The target was the cytochrome c biogenesis ATP-binding export protein CcmA.

Target sequence: MTGQTPLLEAKNLQCERDDRILFENLSFSVHSGDVVQIEGPNGAGKTTLLKLLCGLAPLRQGELFWRGERMSQARPQFLSSLLYLGHKTGVKALLTPLENLRAWCAQREDVNEERMMSALETVGLAGYEYSPCNSLSAGQQRRAALARLHVSSAPLWVLDEAFTAIDKKGVAQLETLLREKANGGGAVILTTHHSLHLSGEVRRIQLGAVS

Starting minibinder: SFDVIFEELEDLFGGKISKKLKDKVKDVLRRLAKAKDKKEQEKLRKELEEILKEIEKEGGKKVSEKEIKETAEVYSNAAIYNPANIEVLLKADD

All structures and binding outcomes described here were predicted by computation rather than measured.

## Mutant 1: N85E

Binder Asn85, in helix 5, rested against target Tyr84. The N85E swap was predicted to be deleterious, and the starting design remained the current lead. The mutant could not be placed reliably on the target, so no contacts explained the loss.

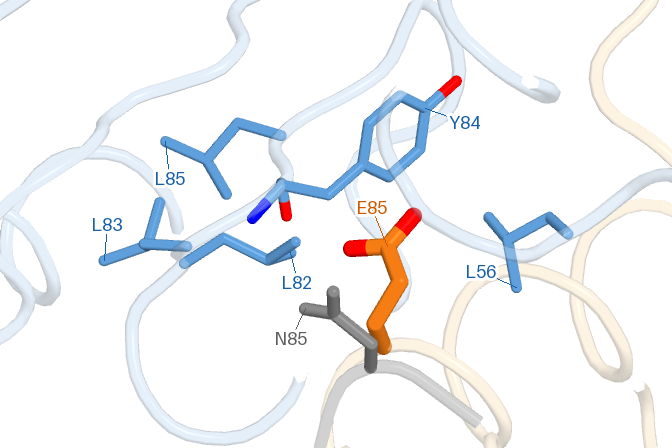
N85E overlaid on the earlier pose, with the old side chain gray, the new one orange, and target residues including Leu56 and Tyr84 blue. The close-ups each come from a single predicted structure, whose polar contacts are dashed; the text goes by what most predictions agree on, which may be fewer bonds.

## Mutant 2: F2D

F2D replaced binder Phe2, a loop residue with no stable target partner. The swap was predicted to be neutral and was not kept. Asp2 also lacked a lasting contact, suggesting that the position mattered little in this background.

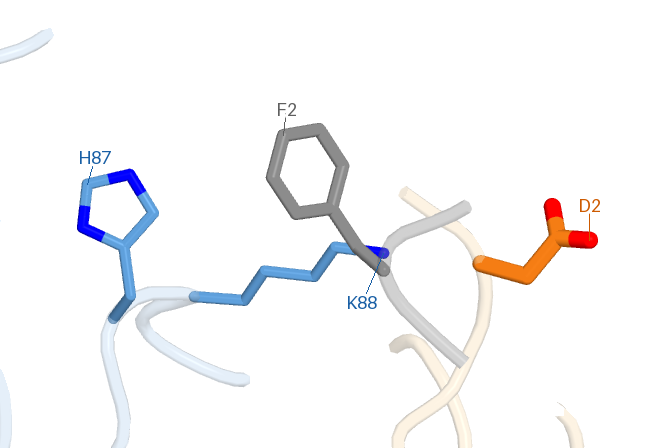
F2D with target His87 and Lys88.

## Mutant 3: N82D

Binder Asn82, in the loop between helices 4 and 5, hydrogen-bonded to target Arg108 and to the backbone of target Leu79 and Leu82. With N82D, predicted affinity decreased sharply, and no reliable pose emerged. Aspartate lacks the amide's hydrogen-bond donor, and its charge may have been poorly tolerated beside the leucines.

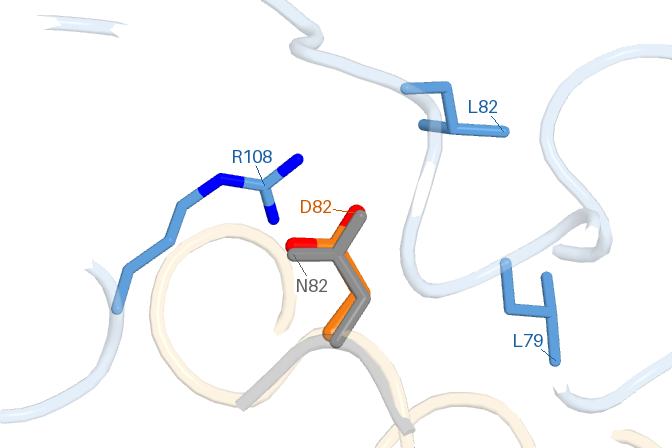
N82D overlaid on the earlier pose, with target Leu79, Leu82 and Arg108.

## Mutant 4: N82E and A84Y

N82E replaced the same hydrogen-bonding asparagine, while A84Y enlarged binder Ala84, which lay against target Trp104 and Arg108. The pair came out far behind in the prediction, without a dependable binding mode. Charge at position 82, crowding at 84, or both could have been responsible.

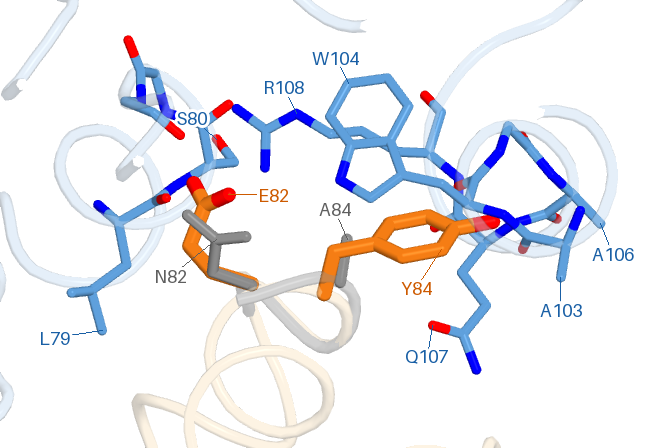
N82E and A84Y overlaid on the earlier pose, with target Leu79, Trp104 and Arg108.

## Mutant 5: N82L

N82L exchanged the hydrogen-bonding amide of binder Asn82 for a nonpolar group of similar size. Predicted affinity increased, and this mutant became the current lead. The new leucine nestled among target Leu56, Leu79 and Leu82, suggesting that covering this hydrophobic patch outweighed the lost hydrogen bonds. Elsewhere, binder Phe2 reached target Arg17 and binder Asp11 paired with target Arg60, while binder Val4 and Glu7 released target Lys51.

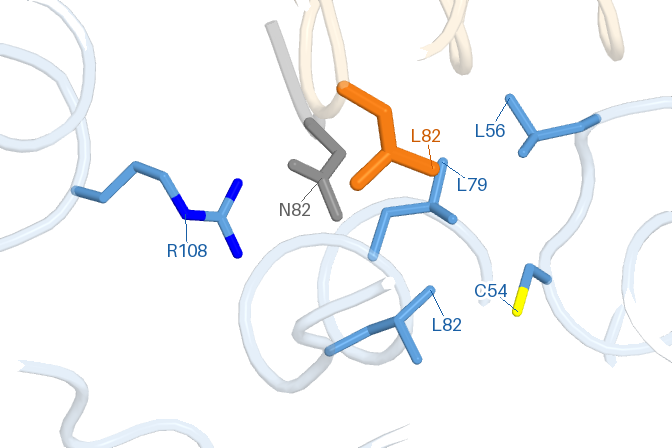
N82L with target Leu56, Leu79 and Leu82.

## Mutant 6: T71I and L82G

T71I altered binder Thr71, which touched target Pro58 from helix 4, and L82G removed the side chain covering the leucine patch. The mutant was inferior by the score. Its pose shifted, and both new residues only grazed the target. Lost hydrophobic packing was a plausible cause, although neither swap was tested alone.

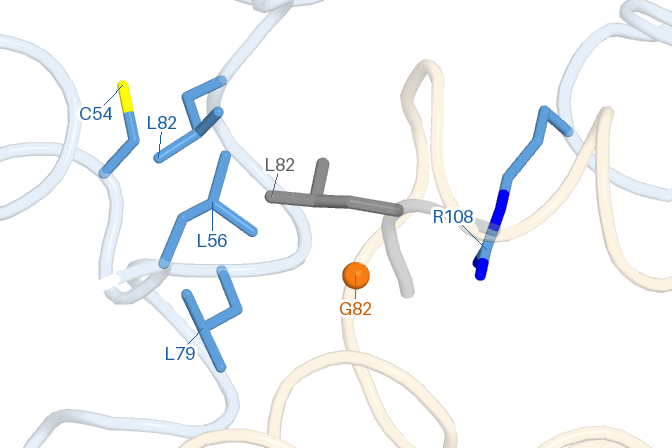
L82G with target Leu56, Leu79 and Arg108.

## Mutant 7: F2I and Y81Q

Binder Phe2 lay against target Arg17, while binder Tyr81 covered target Pro76 and Leu79 and hydrogen-bonded through its backbone to target Arg108. Together, F2I and Y81Q were predicted to be strongly deleterious. No trustworthy pose resulted, and the loss of either aromatic ring may have contributed.

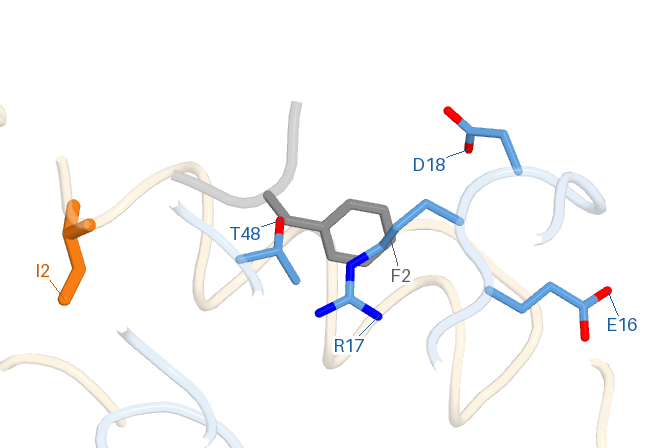
F2I overlaid on the earlier pose, with target Arg17 and Thr48.

## Mutant 8: F2G

F2G alone removed the binder ring that touched target Arg17. Predicted affinity decreased greatly. Gly2 merely brushed target Lys88, and other binder residues lost contacts with target Ala57, Arg60 and Arg108. Phe2 may have helped steady this lead, despite being dispensable in the starting design.

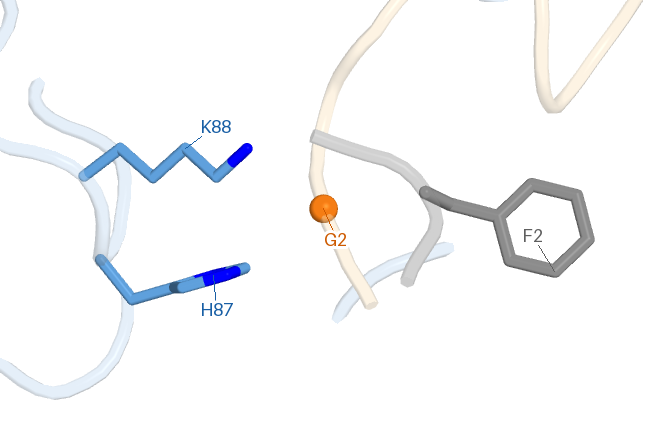
F2G with target His87 and Lys88, the old binder overlaid on the new pose.

## Mutant 9: D3E and L82W

D3E lengthened binder Asp3, a loop residue that skimmed target Thr47 and Lys51, and L82W enlarged the residue on the leucine patch. The mutant was far inferior by the score and had no well-defined pose. Tryptophan may have been too bulky, though an effect of D3E could not be excluded.

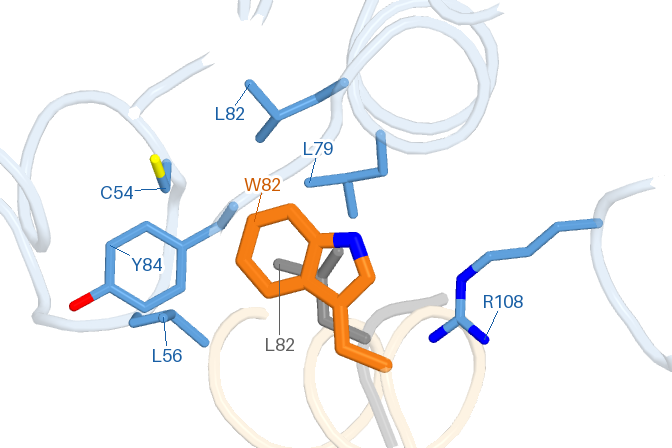
L82W with target Leu56, Leu79, Leu82 and Tyr84.

## Mutant 10: N85E

In the current lead, binder Asn85 touched target Leu56 and Tyr84 and hydrogen-bonded to the latter's backbone. N85E came out ahead in the prediction and was carried forward. Glu85 kept both packing contacts but lost the hydrogen bond, which did not explain the gain. Since the same swap had been unfavorable in the starting design, N82L had probably changed how the glutamate was accommodated.

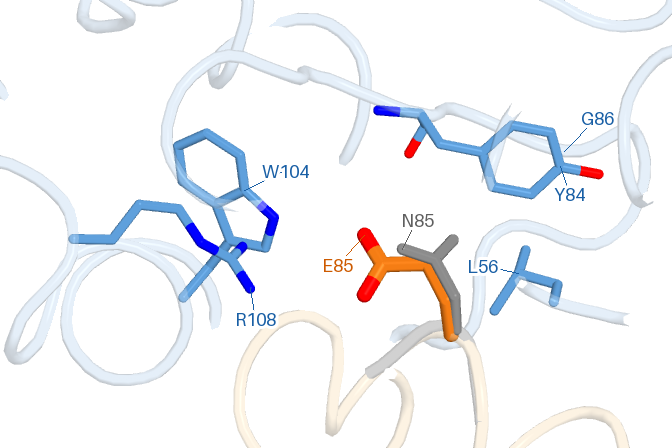
N85E with target Leu56, Tyr84, Trp104 and Arg108.

## Mutant 11: V88W

Binder Val88, in helix 5, leaned on target Lys88. V88W caused a large decrease in predicted affinity. The tryptophan additionally reached target Gly90, but binder Phe2 lost its hold on target Arg17, Thr48 and Lys51, suggesting that the extra bulk disturbed the fit elsewhere.

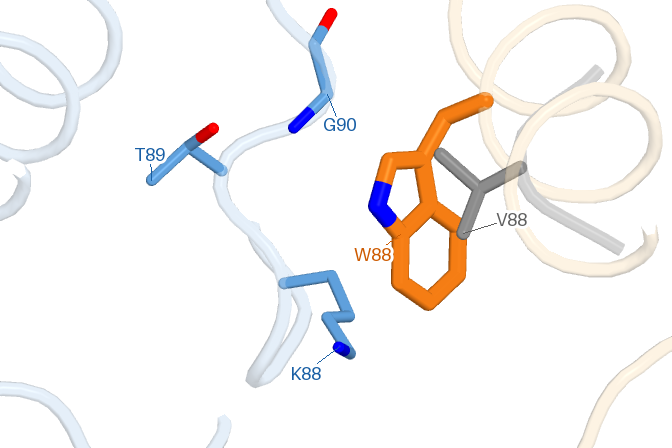
V88W with target Lys88, Thr89 and Gly90.

## Mutant 12: Y75F and L89E

Binder Tyr75, in helix 4, sat against target Ala57 and Pro58, while binder Leu89, in helix 5, grazed target Lys51 and Leu56. Combining Y75F with L89E was predicted to be deleterious. Phe75 retained only Pro58, Glu89 formed a salt bridge with Lys51, and binder Phe2 left target Arg17 and Thr48. The new charge pair apparently did not repay the lost packing.

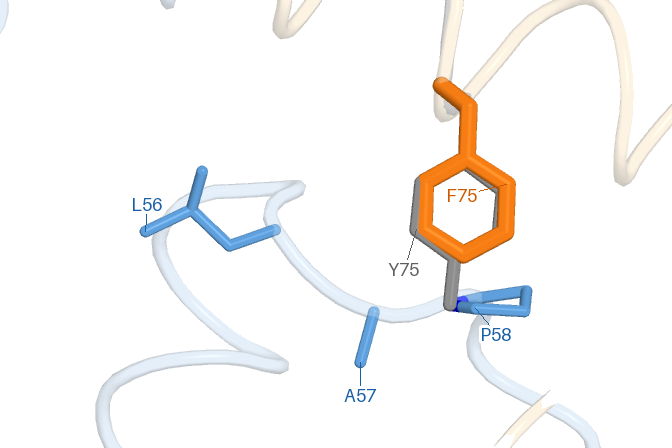
Y75F with target Leu56, Ala57 and Pro58.

## Mutant 13: K36L

K36L changed binder Lys36, a loop residue that made no persistent contact with the target. The mutant came out behind in the prediction. Leu36 was equally unengaged, so the interface offered no explanation.

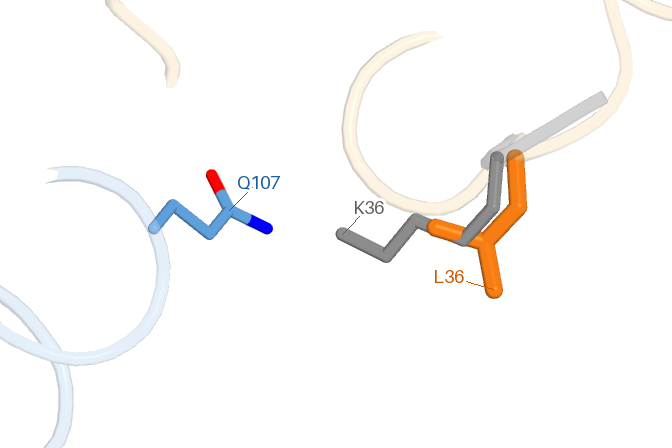
K36L with target Gln107.

## Mutant 14: F2G and N77D

Binder Phe2 now contacted target Arg17, Thr48, Lys51 and Ala57, while binder Asn77, in helix 4, rested on target Arg75. The mutant carrying F2G and N77D was superior by the score and became the current lead. Gly2 had no stable partner, whereas Asp77 added a salt bridge to its packing against Arg75, and binder Ile86 met target Leu56. The charge pair was a plausible source of the gain, but neither swap was isolated in this background.

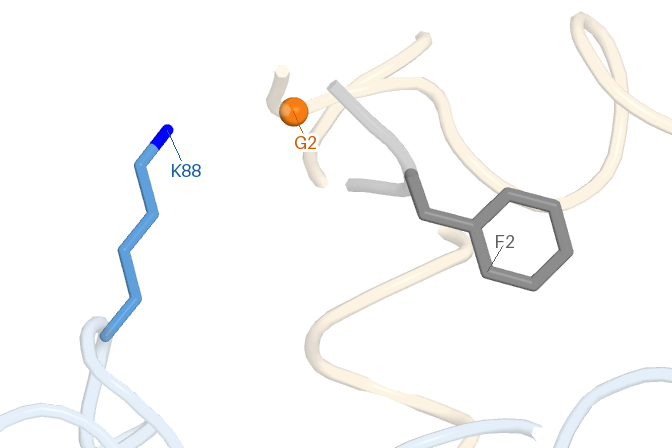
F2G with target Lys88, the old binder overlaid on the new pose.

## Mutant 15: A78N and V88E

Binder Ala78, in helix 4, lightly touched target Gly55, Leu56 and Leu79, and binder Val88 lay against target Lys88. With A78N and V88E, predicted affinity decreased steeply, and the binder could not be placed with confidence. A larger polar residue may have fitted poorly beside the leucines, although the glutamate could also have been responsible.

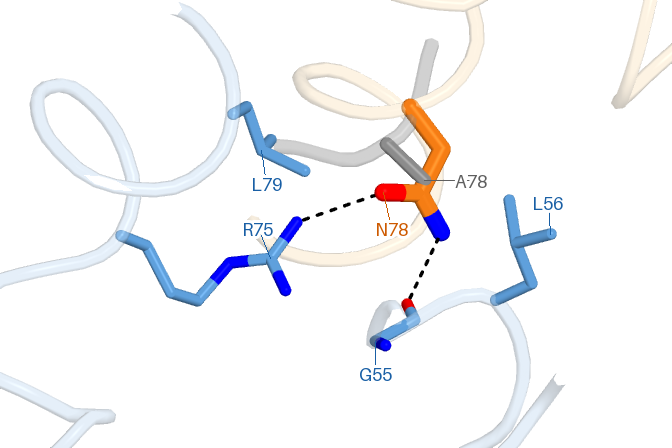
A78N with target Gly55, Leu56, Arg75 and Leu79.

## Mutant 16: V74W

V74W enlarged binder Val74, which met target Ala57 and Pro58 from helix 4. The swap was predicted to be strongly deleterious. Trp74 spread over more of the target and hydrogen-bonded to its backbone at Gly55 and Ala57. However, binder Tyr75 lost target Ala57 and binder Glu85 lost a hydrogen bond to target Trp104, suggesting that the ring displaced more useful interactions.

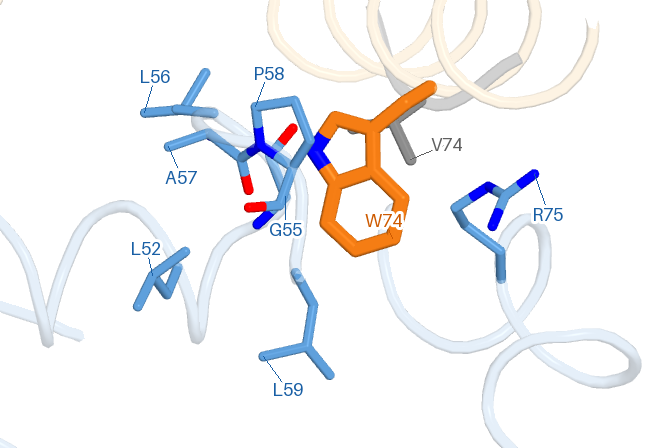
V74W with target Gly55, Ala57, Pro58 and Arg75.

## Mutant 17: P83L

Binder Pro83, at the start of helix 5, made glancing contact with target Gln107 and Arg108. P83L came out far behind in the prediction. Leu83 settled against Gln107, but binder Glu85 and Ile86 parted from target Trp104 and Leu56, respectively. The rigid proline may have helped position the helix.

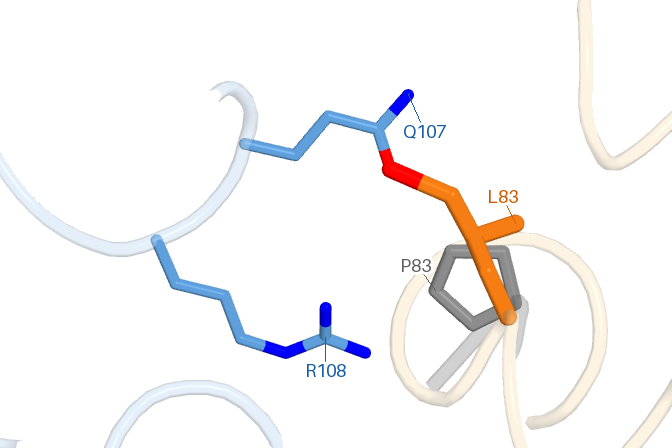
P83L with target Gln107 and Arg108.

## Mutant 18: L82V and L89W

L82V shortened binder Leu82, which covered target Leu56 and Leu79, and L89W enlarged binder Leu89, which brushed target Lys51 and Leu56. The pair was far inferior by the score. Trp89 lay against Leu56, but Val82 scarcely reached the target, and binder Glu85 and Ile86 again lost target Trp104 and Leu56. Valine may have been too short, or tryptophan too intrusive.

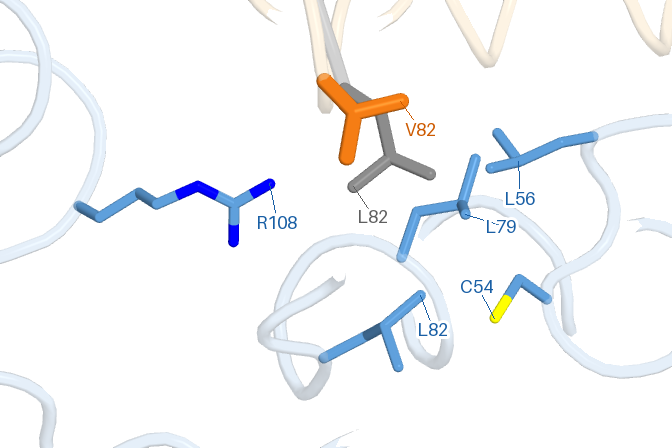
L82V with target Leu56, Leu79 and Arg108.

## The design and its interface

The best design was mutant 14, which carried F2G, N77D, N82L and N85E. It came out far ahead of the starting design in the prediction, with a confidently modelled interface.

Final sequence: SGDVIFEELEDLFGGKISKKLKDKVKDVLRRLAKAKDKKEQEKLRKELEEILKEIEKEGGKKVSEKEIKETAEVYSDAAIYLPAEIEVLLKADD

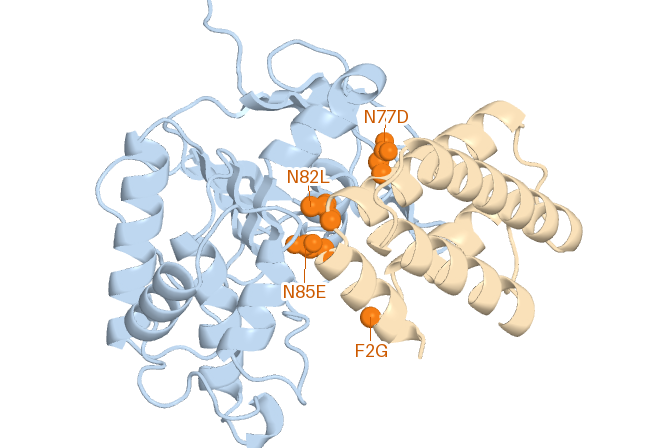
The whole final complex, with the target pale blue, the binder pale orange and the side chains that differ from the start as orange spheres.

The predictions favored a hydrophobic center bordered by acidic residues. At binder position 82, leucine best suited target Leu56 and Leu79; aspartate fared poorly, as did double mutants containing glutamate, glycine, valine or tryptophan there. Around it, the binder's aromatic Tyr81 covered target Pro76 and Leu79, its Val74 and Tyr75 covered target Ala57 and Pro58, and its aliphatic Ile86 and Val88 met target Leu56 and Lys88, respectively.

Acidic side chains were favored opposite the target's arginines: binder Asp77 paired with target Arg75, binder Glu8 with target Arg17 and Arg60, and binder Asp11 with Arg60. Binder Glu85 ultimately engaged target Arg108 and Trp104, but was predicted to be beneficial only once N82L was present. The value of binder Phe2 likewise appeared to depend on the surrounding sequence.

The predictions also favored keeping binder Pro83 and, less certainly, the small Ala78. They disfavored tryptophan at binder positions 74 and 88, where added local contacts came with losses elsewhere in the interface.